Minibinder design against PqqD

The target is coenzyme PQQ synthesis protein D (PqqD) from Eubacteriales.

Target sequence: MKKKKRLSKEEALALYKTYIPQVSEKIMKWDVNQEDGSVTLFIENKGVMNTIMQKIAHKPRISQVHLDETGSFVWRLMDGQTDVETIAKKVEEHFGEKAHPLYERLLKFFEIVESYDFILWKKPQ

Starting binder sequence: SEQEAADALARRKMAALKKYLEESNPNRKVLGSQSLYIPFLDEKGNKMFKFIITYFVIDDEGGKKVRKIITFYILDQLDKNGKFHLVDIKMVVD

Backbone model:
């Protein structure tokens, strides 16, 4: 068996906790509902060229994303300087048992929003 | 509003899919869920909604506890009468 694995599952999670999520430049702005804190992301879809590329590439034009309660709370914590571990602690403090399973939920949320290029990662040295 | 209707639909989909997952495997415990949705216009100008609904479960498989992440990718079309129609649904298990 070739040794290509460098990190165990636990070691990979520990490293991931030090990463810092950053809002992508594709996000033009977001609104926060003052009553419940829910977040709506707005993505800029520019002009005729974006429309042409959507037709040629068969890509949908995304202009809004509506996050649920937990995703909204996480989004509001992303200031480009707060790592995953700190975000997770704040999520658990705020939601209690509803935050569980804490890291599985958080990692999956980041995976989904990263797949749409809504976030970028800043790795520590 | 259209957003209020989509929010309510997301909640109804989450309840229905949770029931489906529990009924499909009696040895399953649903630990939690999360969602988001994306309204967009398709190539023909139809109002479309993509719902991404995720469940975090523990299954008992022959005495062994197995953690899984189950994600539903759901596409609905909103018609001119304000009614949502299911167009597609995919289930992914991690």
């Amino acid at each position: 068996m070739k040794k290509k694995k460098r990190l165990s599952k636990e070691e990979a999670l520990a490293l991931y906790k030090t990463y810092i999520p950053q809002v992508s430049e594709k996000i033009m702005k977001w609104d926060v509902n003052q009553e419940d804190g829910s977040v709506t992301l707005f993505i800029e879809n520019k002009g005729v060229m974006n429309t042409i590329m959507q037709k040629i590439a068969h890509k949908p034009r995304i202009s809004q994303v509506h996050l649920d309660e937990t995703g909204s709370f996480v989004w509001r914590l992303m200031d480009g300087q707060t790592d995953v571990e700190t975000i997770a602690k704040k999520v658990e403090e705020h939601f209690g048992e509803k935050a569980h399973p804490l890291y599985e939920r958080l990692l999956k949320f980041f995976e989904i929003v990263e797949s749409y290029d809504f976030i970028l990662w800043k790795k520590p040295q | 509003s259209e957003q209020e209707a989509a929010d309510a639909l997301a909640r109804r989909k989450m309840a229905a899919l949770k029931k489906y997952l529990e009924e499909s495997n009696p040895n399953r415990k649903v630990l939690g869920s999360q969602s988001l949705y994306i309204p967009f216009l398709d190539e023909k100008g139809n109002k479309m909604f993509k719902f991404i609904i995720t469940y975090f479960v523990i299954d008992d498989e022959g005495g062994k506890k197995v953690r899984k992440i189950i994600t539903f990718y759901i596409l609905d079309q909103l018609d001119k009468n304000g009614k949502f129609h299911l167009v597609d649904i995919k289930m992914v298990v991690d």

All structures and effects on binding described here are computed predictions, not laboratory measurements.

With F56L+R67F in place, the target is predicted to be engaged far worse than by the starting design, which remains the current lead. In the lead, binder F56 in strand 2 lies against target P101, E104, R105 and K108, and binder R67 in strand 3 forms a salt bridge with E104. Leucine offers less surface and phenylalanine cannot pair with an acid, so either could be costly. The variant has no reliable placement on the target.

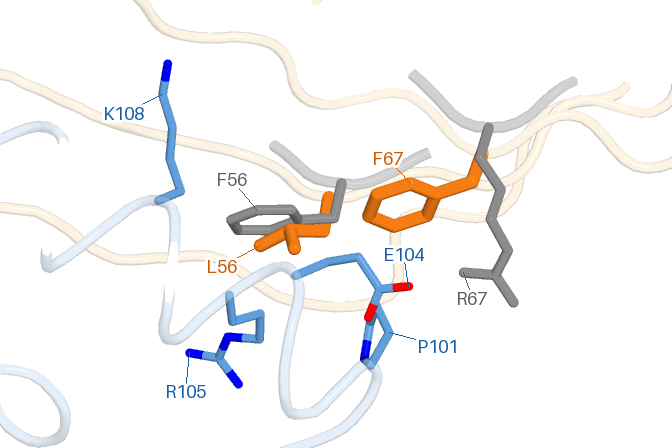
F56L+R67F beside target P101, E104, R105 and K108, with old side chains in gray, new ones in orange and target residues in blue. Dashes in these pictures mark polar contacts in a single prediction; the text goes by what most predictions agree on, which may be fewer bonds.

Q3W+F56Y yields a binder expected to grip the target much less firmly than the current lead. Binder Q3 in helix 1 normally rests on target H66, and tryptophan is much bulkier, while tyrosine adds a hydroxyl to the ring at 56. Either might crowd its site, but the modelled complex is too uncertain to tell.

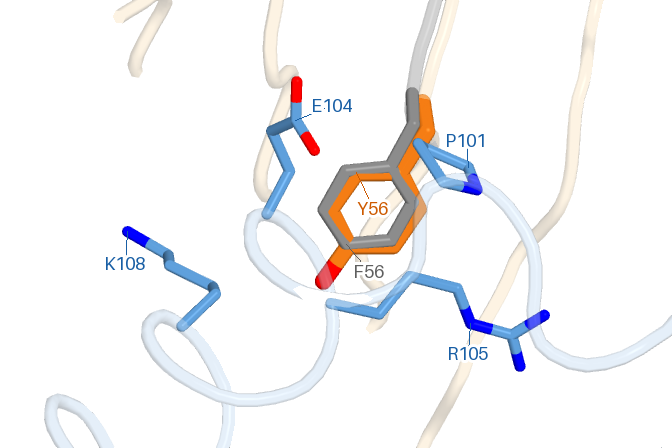
F56Y with target P101, E104, R105 and K108.

The next variant is L41F+F56M, and its predicted affinity is much worse. Binder position 41 in strand 1 only grazes target R61 with either side chain, and M56 reaches the same target residues as F56. The contacts do not explain the loss, though a flexible methionine may support that patch less well than a flat ring.

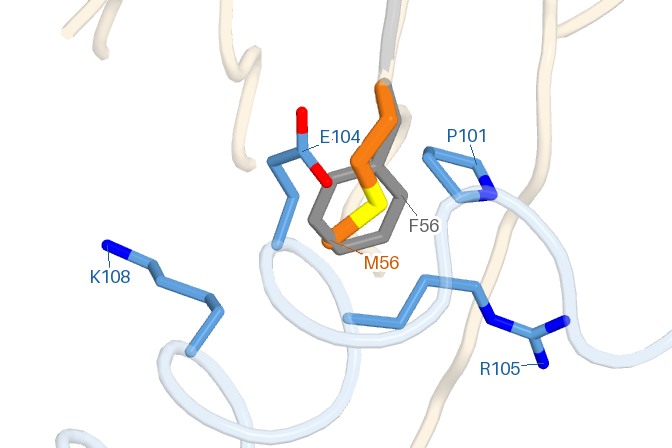
F56M with target P101, E104, R105 and K108.

In the presence of L31Y+S33A, modelled binding appears greatly diminished. Both positions lie in binder strand 1. Y31 rests on target P101 as leucine did, and A33 keeps the hydrogen bond to target R105, which uses the binder's backbone. With these contacts preserved, the cause is unclear.

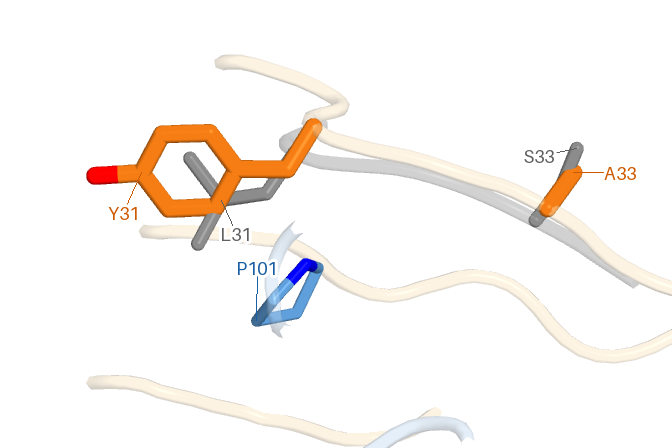
L31Y+S33A with target P101.

With I38V+D94E in place, predicted engagement is far poorer than for the current lead. Binder I38 in strand 1 sits among target I62, V65 and Y116, whereas the shorter valine keeps only V65. Binder K50 also loses its hydrogen bond to Y116, and binder I52 its packing on target I112. In strand 4, E94 behaves like the aspartate, pairing with target K108 near the like-charged E111. An underfilled hydrophobic patch is therefore the likelier cause.

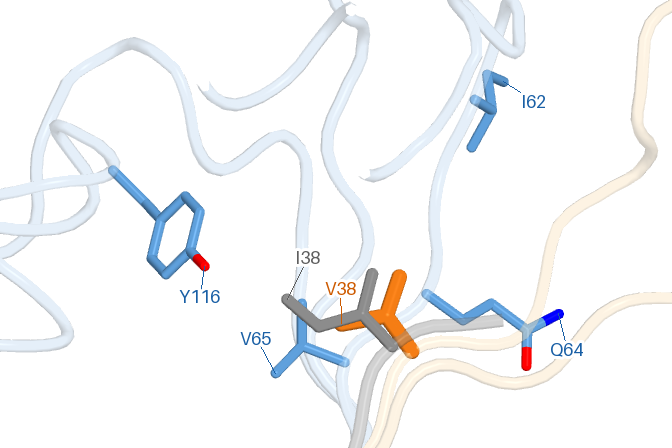
I38V with target I62, Q64, V65 and Y116.

L41F+F56K gives a binder predicted to hold the target much more weakly, with no dependable docking position. Lysine at binder 56 would replace a ring with a positive charge near target R105 and K108, which could repel it. L41F is present here and in the methionine variant, so its share of the loss stays unknown.

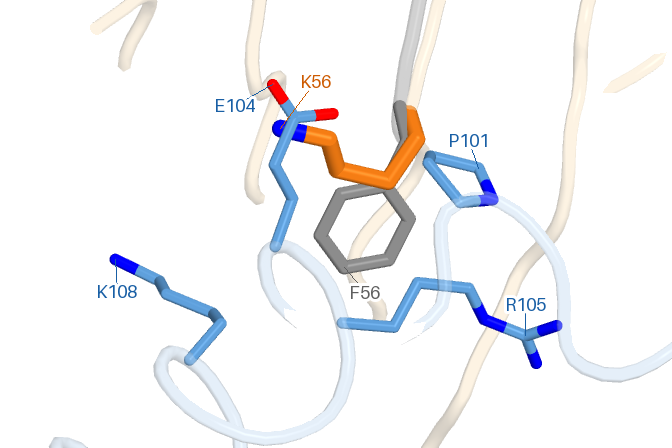
F56K with target P101, E104, R105 and K108.

Next comes Q34E+L41Y, for which computed affinity is worse. Binder Q34 in strand 1 only brushes target D68, R105, K108 and F109. Glutamate settles against R105 and hydrogen bonds to the backbone of F109, while Y41 remains marginal to target R61. The added contacts do not account for the decline, although an acid near D68 may carry a cost.

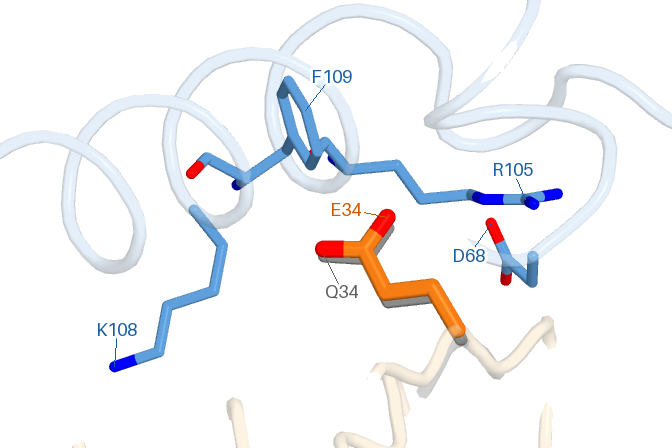
Q34E with target D68, R105, K108 and F109.

With Q34L+L36Y present, predicted binding appears sharply reduced, and no trustworthy complex emerges. In the lead, binder L36 in strand 1 packs against target L67. Tyrosine may be too large for that hydrophobic spot, and leucine at 34 removes a polar group from largely charged surroundings.

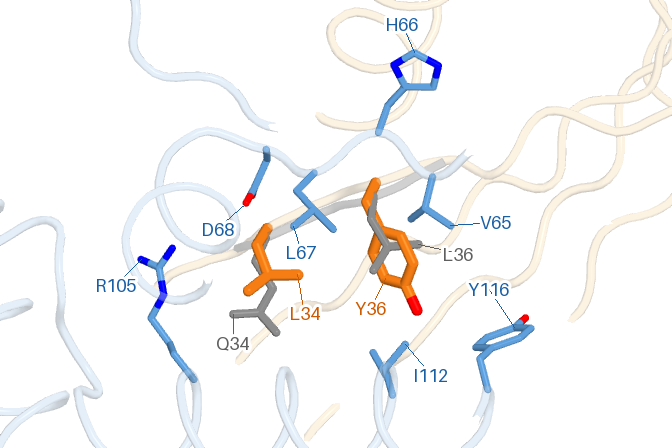
Q34L+L36Y laid onto the earlier design's pose, with target V65, H66, L67, D68, R105, I112 and Y116.

With Y37M+L41M in place, the target is expected to be engaged far less well. Binder Y37 in strand 1 pairs backbone to backbone with target H66, in a target strand, and also packs against it. Methionine preserves both interactions, and M41 still just skims target R61. Binder Q3 even gains a hydrogen bond to H66, and binder L36 reaches target I112, so the contacts leave the drop unexplained.

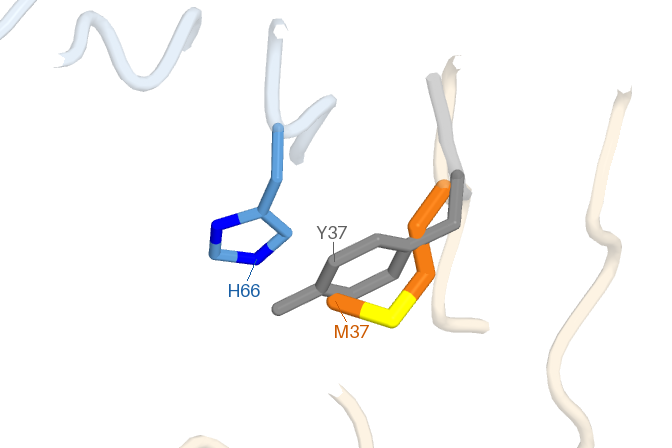
Y37M with target H66.

Y37F+I52V yields a much weaker predicted grip than the current lead's. F37 keeps the backbone pairing and packing with target H66, and binder Q3 again gains a hydrogen bond there. In binder strand 2, I52 spans target I112 and Y116, but valine reaches only I112. As with I38V, a shortened side chain loses Y116, suggesting that this patch needs filling, though the missing hydroxyl at 37 could also matter.

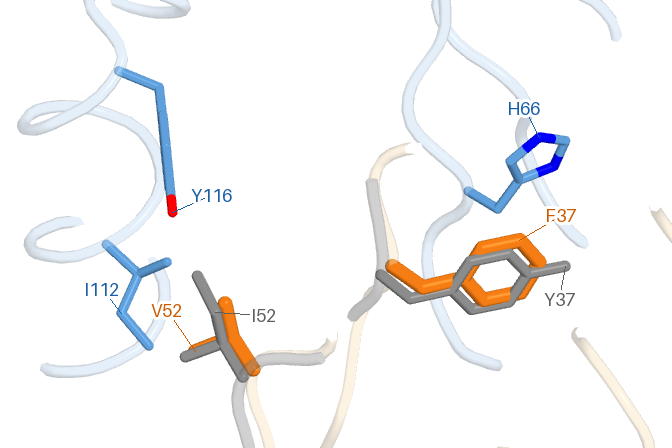
Y37F+I52V with target H66, I112 and Y116.

For L41I+F56N, predicted affinity is much worse. Binder I41 has no lasting contact with the target. The small, polar N56 retains target P101 and E104 but lets go of R105 and K108, whose long side chains can lie against a ring. Every replacement of F56 so far accompanies a large loss, which suggests a specific fit for phenylalanine, though none is tested alone.

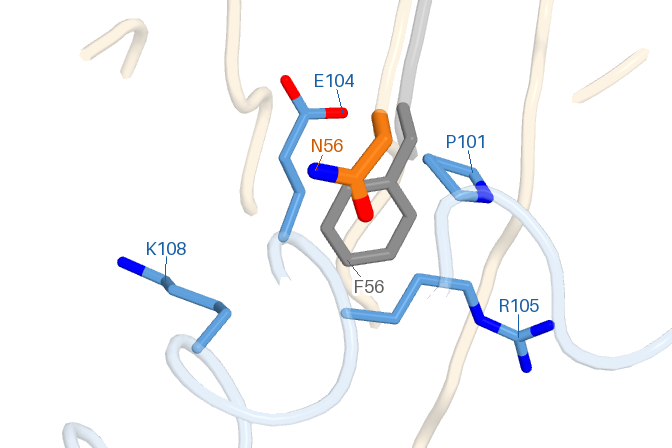
F56N with target P101, E104, R105 and K108.

In the presence of M14K+L41E, predicted binding appears enhanced, and this variant becomes the current lead. Binder M14 in helix 1 makes no consistent target contact, but lysine forms a salt bridge with target D68. Where L41 only grazed target R61, glutamate packs against it and forms a salt bridge too. Both mutations replace a little-used hydrophobic side chain with a complementary charge, a plausible source of the gain, but their contributions cannot be separated.

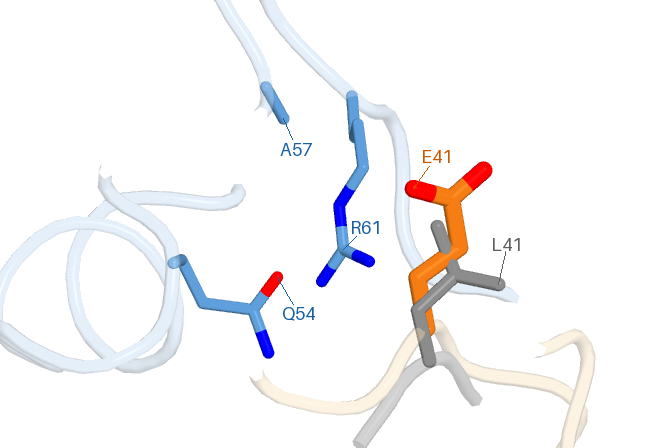
L41E with target Q54, A57 and R61.

With K44I+I52L in place, modelled engagement is far worse than for the new lead. Binder position 44, in a loop, stays clear of the target either way. Leucine at 52 is the same size as isoleucine but branches differently, and hardly reaches target I112 and Y116. Binder E41 also stops packing on target R61, and binder Q34 loses the packing and backbone hydrogen bond it makes with target R105 in this lead. Together with I52V, this suggests that both length and shape matter at 52.

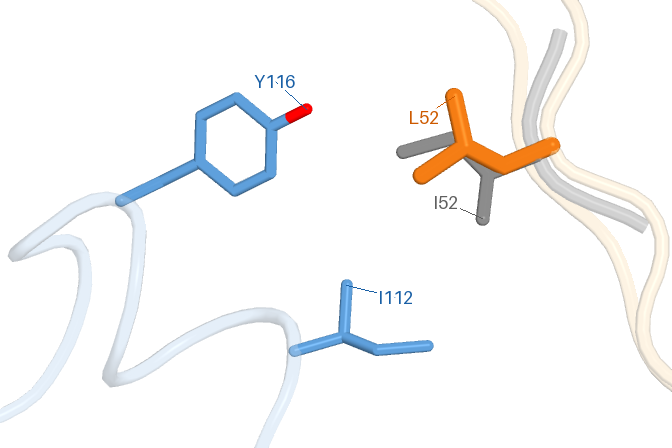
I52L with target I112 and Y116.

L36V+E41I produces a binder expected to grip much less firmly. The smaller V36 still meets target L67, but I41 gives up the salt bridge and merely skims target P60 and R61. Binder Q34 again loses its hold on target R105. Packing gained by binder I38 on target I62, and by binder F40 on P60, apparently does not compensate.

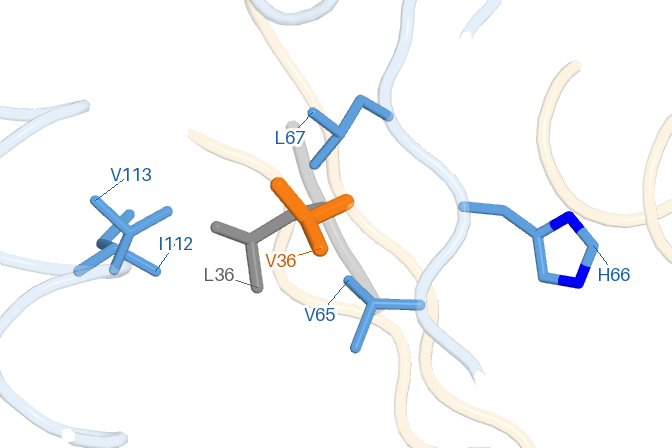
L36V with target V65, H66, L67, I112 and V113.

The next variant is I58E+L86K. Its predicted affinity is improved, and it becomes the current lead, retaining M14K+L41E. Neither binder position, 58 in strand 2 or 86 in strand 4, contacts the target steadily before or after. Elsewhere, binder Q34 gains a hydrogen bond to target R105, binder I38 packs on target I62 and binder F40 on target P60, while E41 slips to a glancing contact with target R61. The benefit is presumably indirect, perhaps because charged side chains suit these parts of the binder's sheet better than hydrophobic ones.

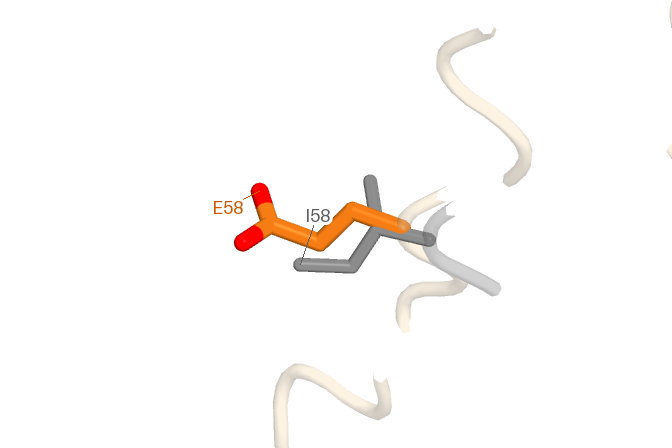
I58E, with no target residue close enough to be drawn.

With G32Y+S33W present, computed binding appears greatly diminished. In binder strand 1, G32 only brushes target H100 and R105. Tyrosine packs against these and target K98, and hydrogen bonds to the backbone of target E97, while W33 keeps its backbone bond to R105. However, binder K14 loses its salt bridge to target D68, and binder Q34 a hydrogen bond to R105. The added bulk may win local contacts by displacing more useful ones.

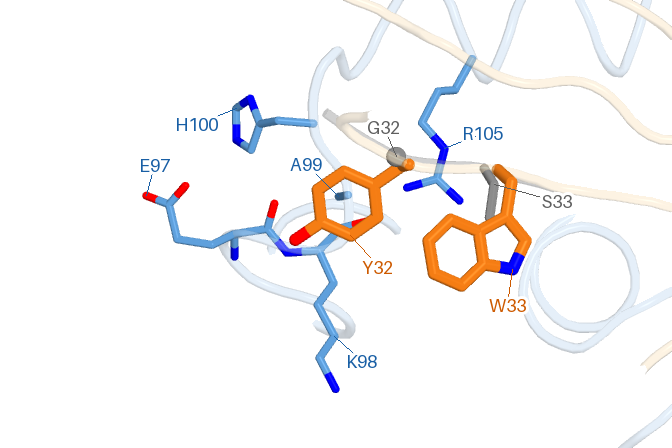
G32Y+S33W with target E97, K98, A99, H100 and R105.

With Q34R+E41K in place, the target is predicted to be engaged far worse than by the current lead. Binder Q34 hydrogen bonds to target R105 and its backbone. Arginine instead bonds to target T70 and packs on R105 and F109, bringing its positive charge close to that of R105. Binder K41 drifts from target R61, where glutamate was already marginal, so the lost bonds and repulsion at 34 seem the likelier cause.

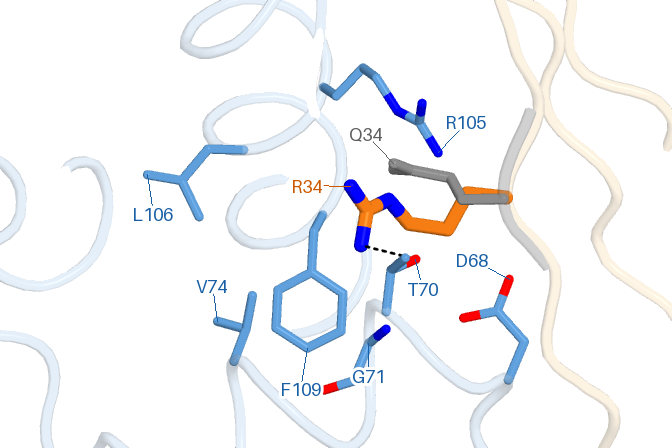
Q34R with target D68, T70, G71, V74, R105, L106 and F109.

L31I+E41R yields a binder predicted to grip about as firmly as the current lead, which stays unchanged. Binder I31 rests on target P101 as leucine does, and R41 makes no stable target contact. This suggests that the acid at 41 is dispensable in this lead, and strengthens the suspicion against Q34R.

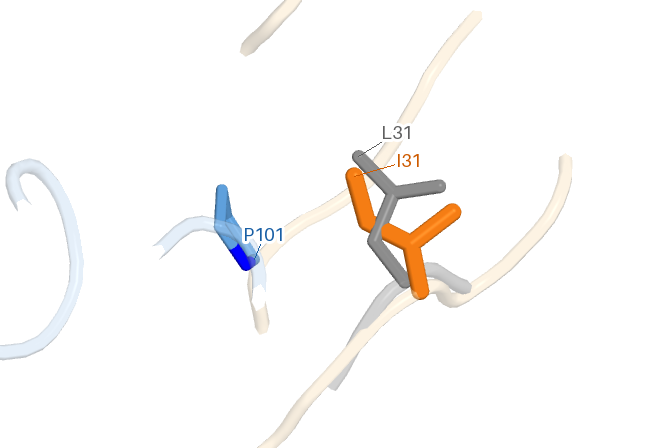
L31I with target P101.

The best design overall carries M14K+L41E+I58E+L86K. It is predicted to bind far better than the starting design, with a confidently modelled interface.

Final binder sequence: SEQEAADALARRKKAALKKYLEESNPNRKVLGSQSLYIPFEDEKGNKMFKFIITYFVEDDEGGKKVRKIITFYILDQLDKNGKFHKVDIKMVVD

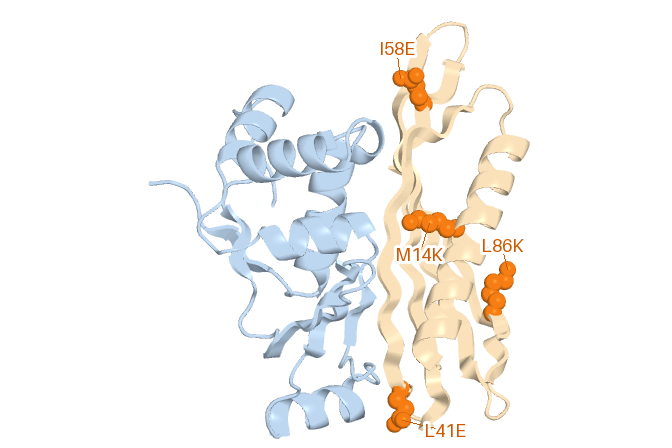
The whole final complex, with the target in pale blue, the binder in pale orange and side chains that differ from the start as orange spheres.

The predictions favor a binder whose first strand pairs with the target's backbone, through binder S35 at target D68 and binder Y37 at target H66. Beside this pairing, they favor closely fitted hydrophobic side chains: binder L36 on target L67, and isoleucines at binder 38 and 52 covering target I62, V65, I112 and Y116. Phenylalanine is preferred at binder 56, against target P101, E104, R105 and K108, and either leucine or isoleucine serves at binder 31, against P101.

Around this core, the favored design has a neutral glutamine at binder 34 for target R105, and complementary charges in binder K14, R67 and D94 for target D68, E104 and K108, respectively. Charged residues also appear to suit binder 58 and 86, away from the interface, while 41 seems tolerant. The predictions argue against shortening or reshaping the core side chains, replacing F56 or Y37, adding bulk at 32 and 33, and placing a charge at 34. Because every variant pairs its mutations, these preferences for single positions remain inferences.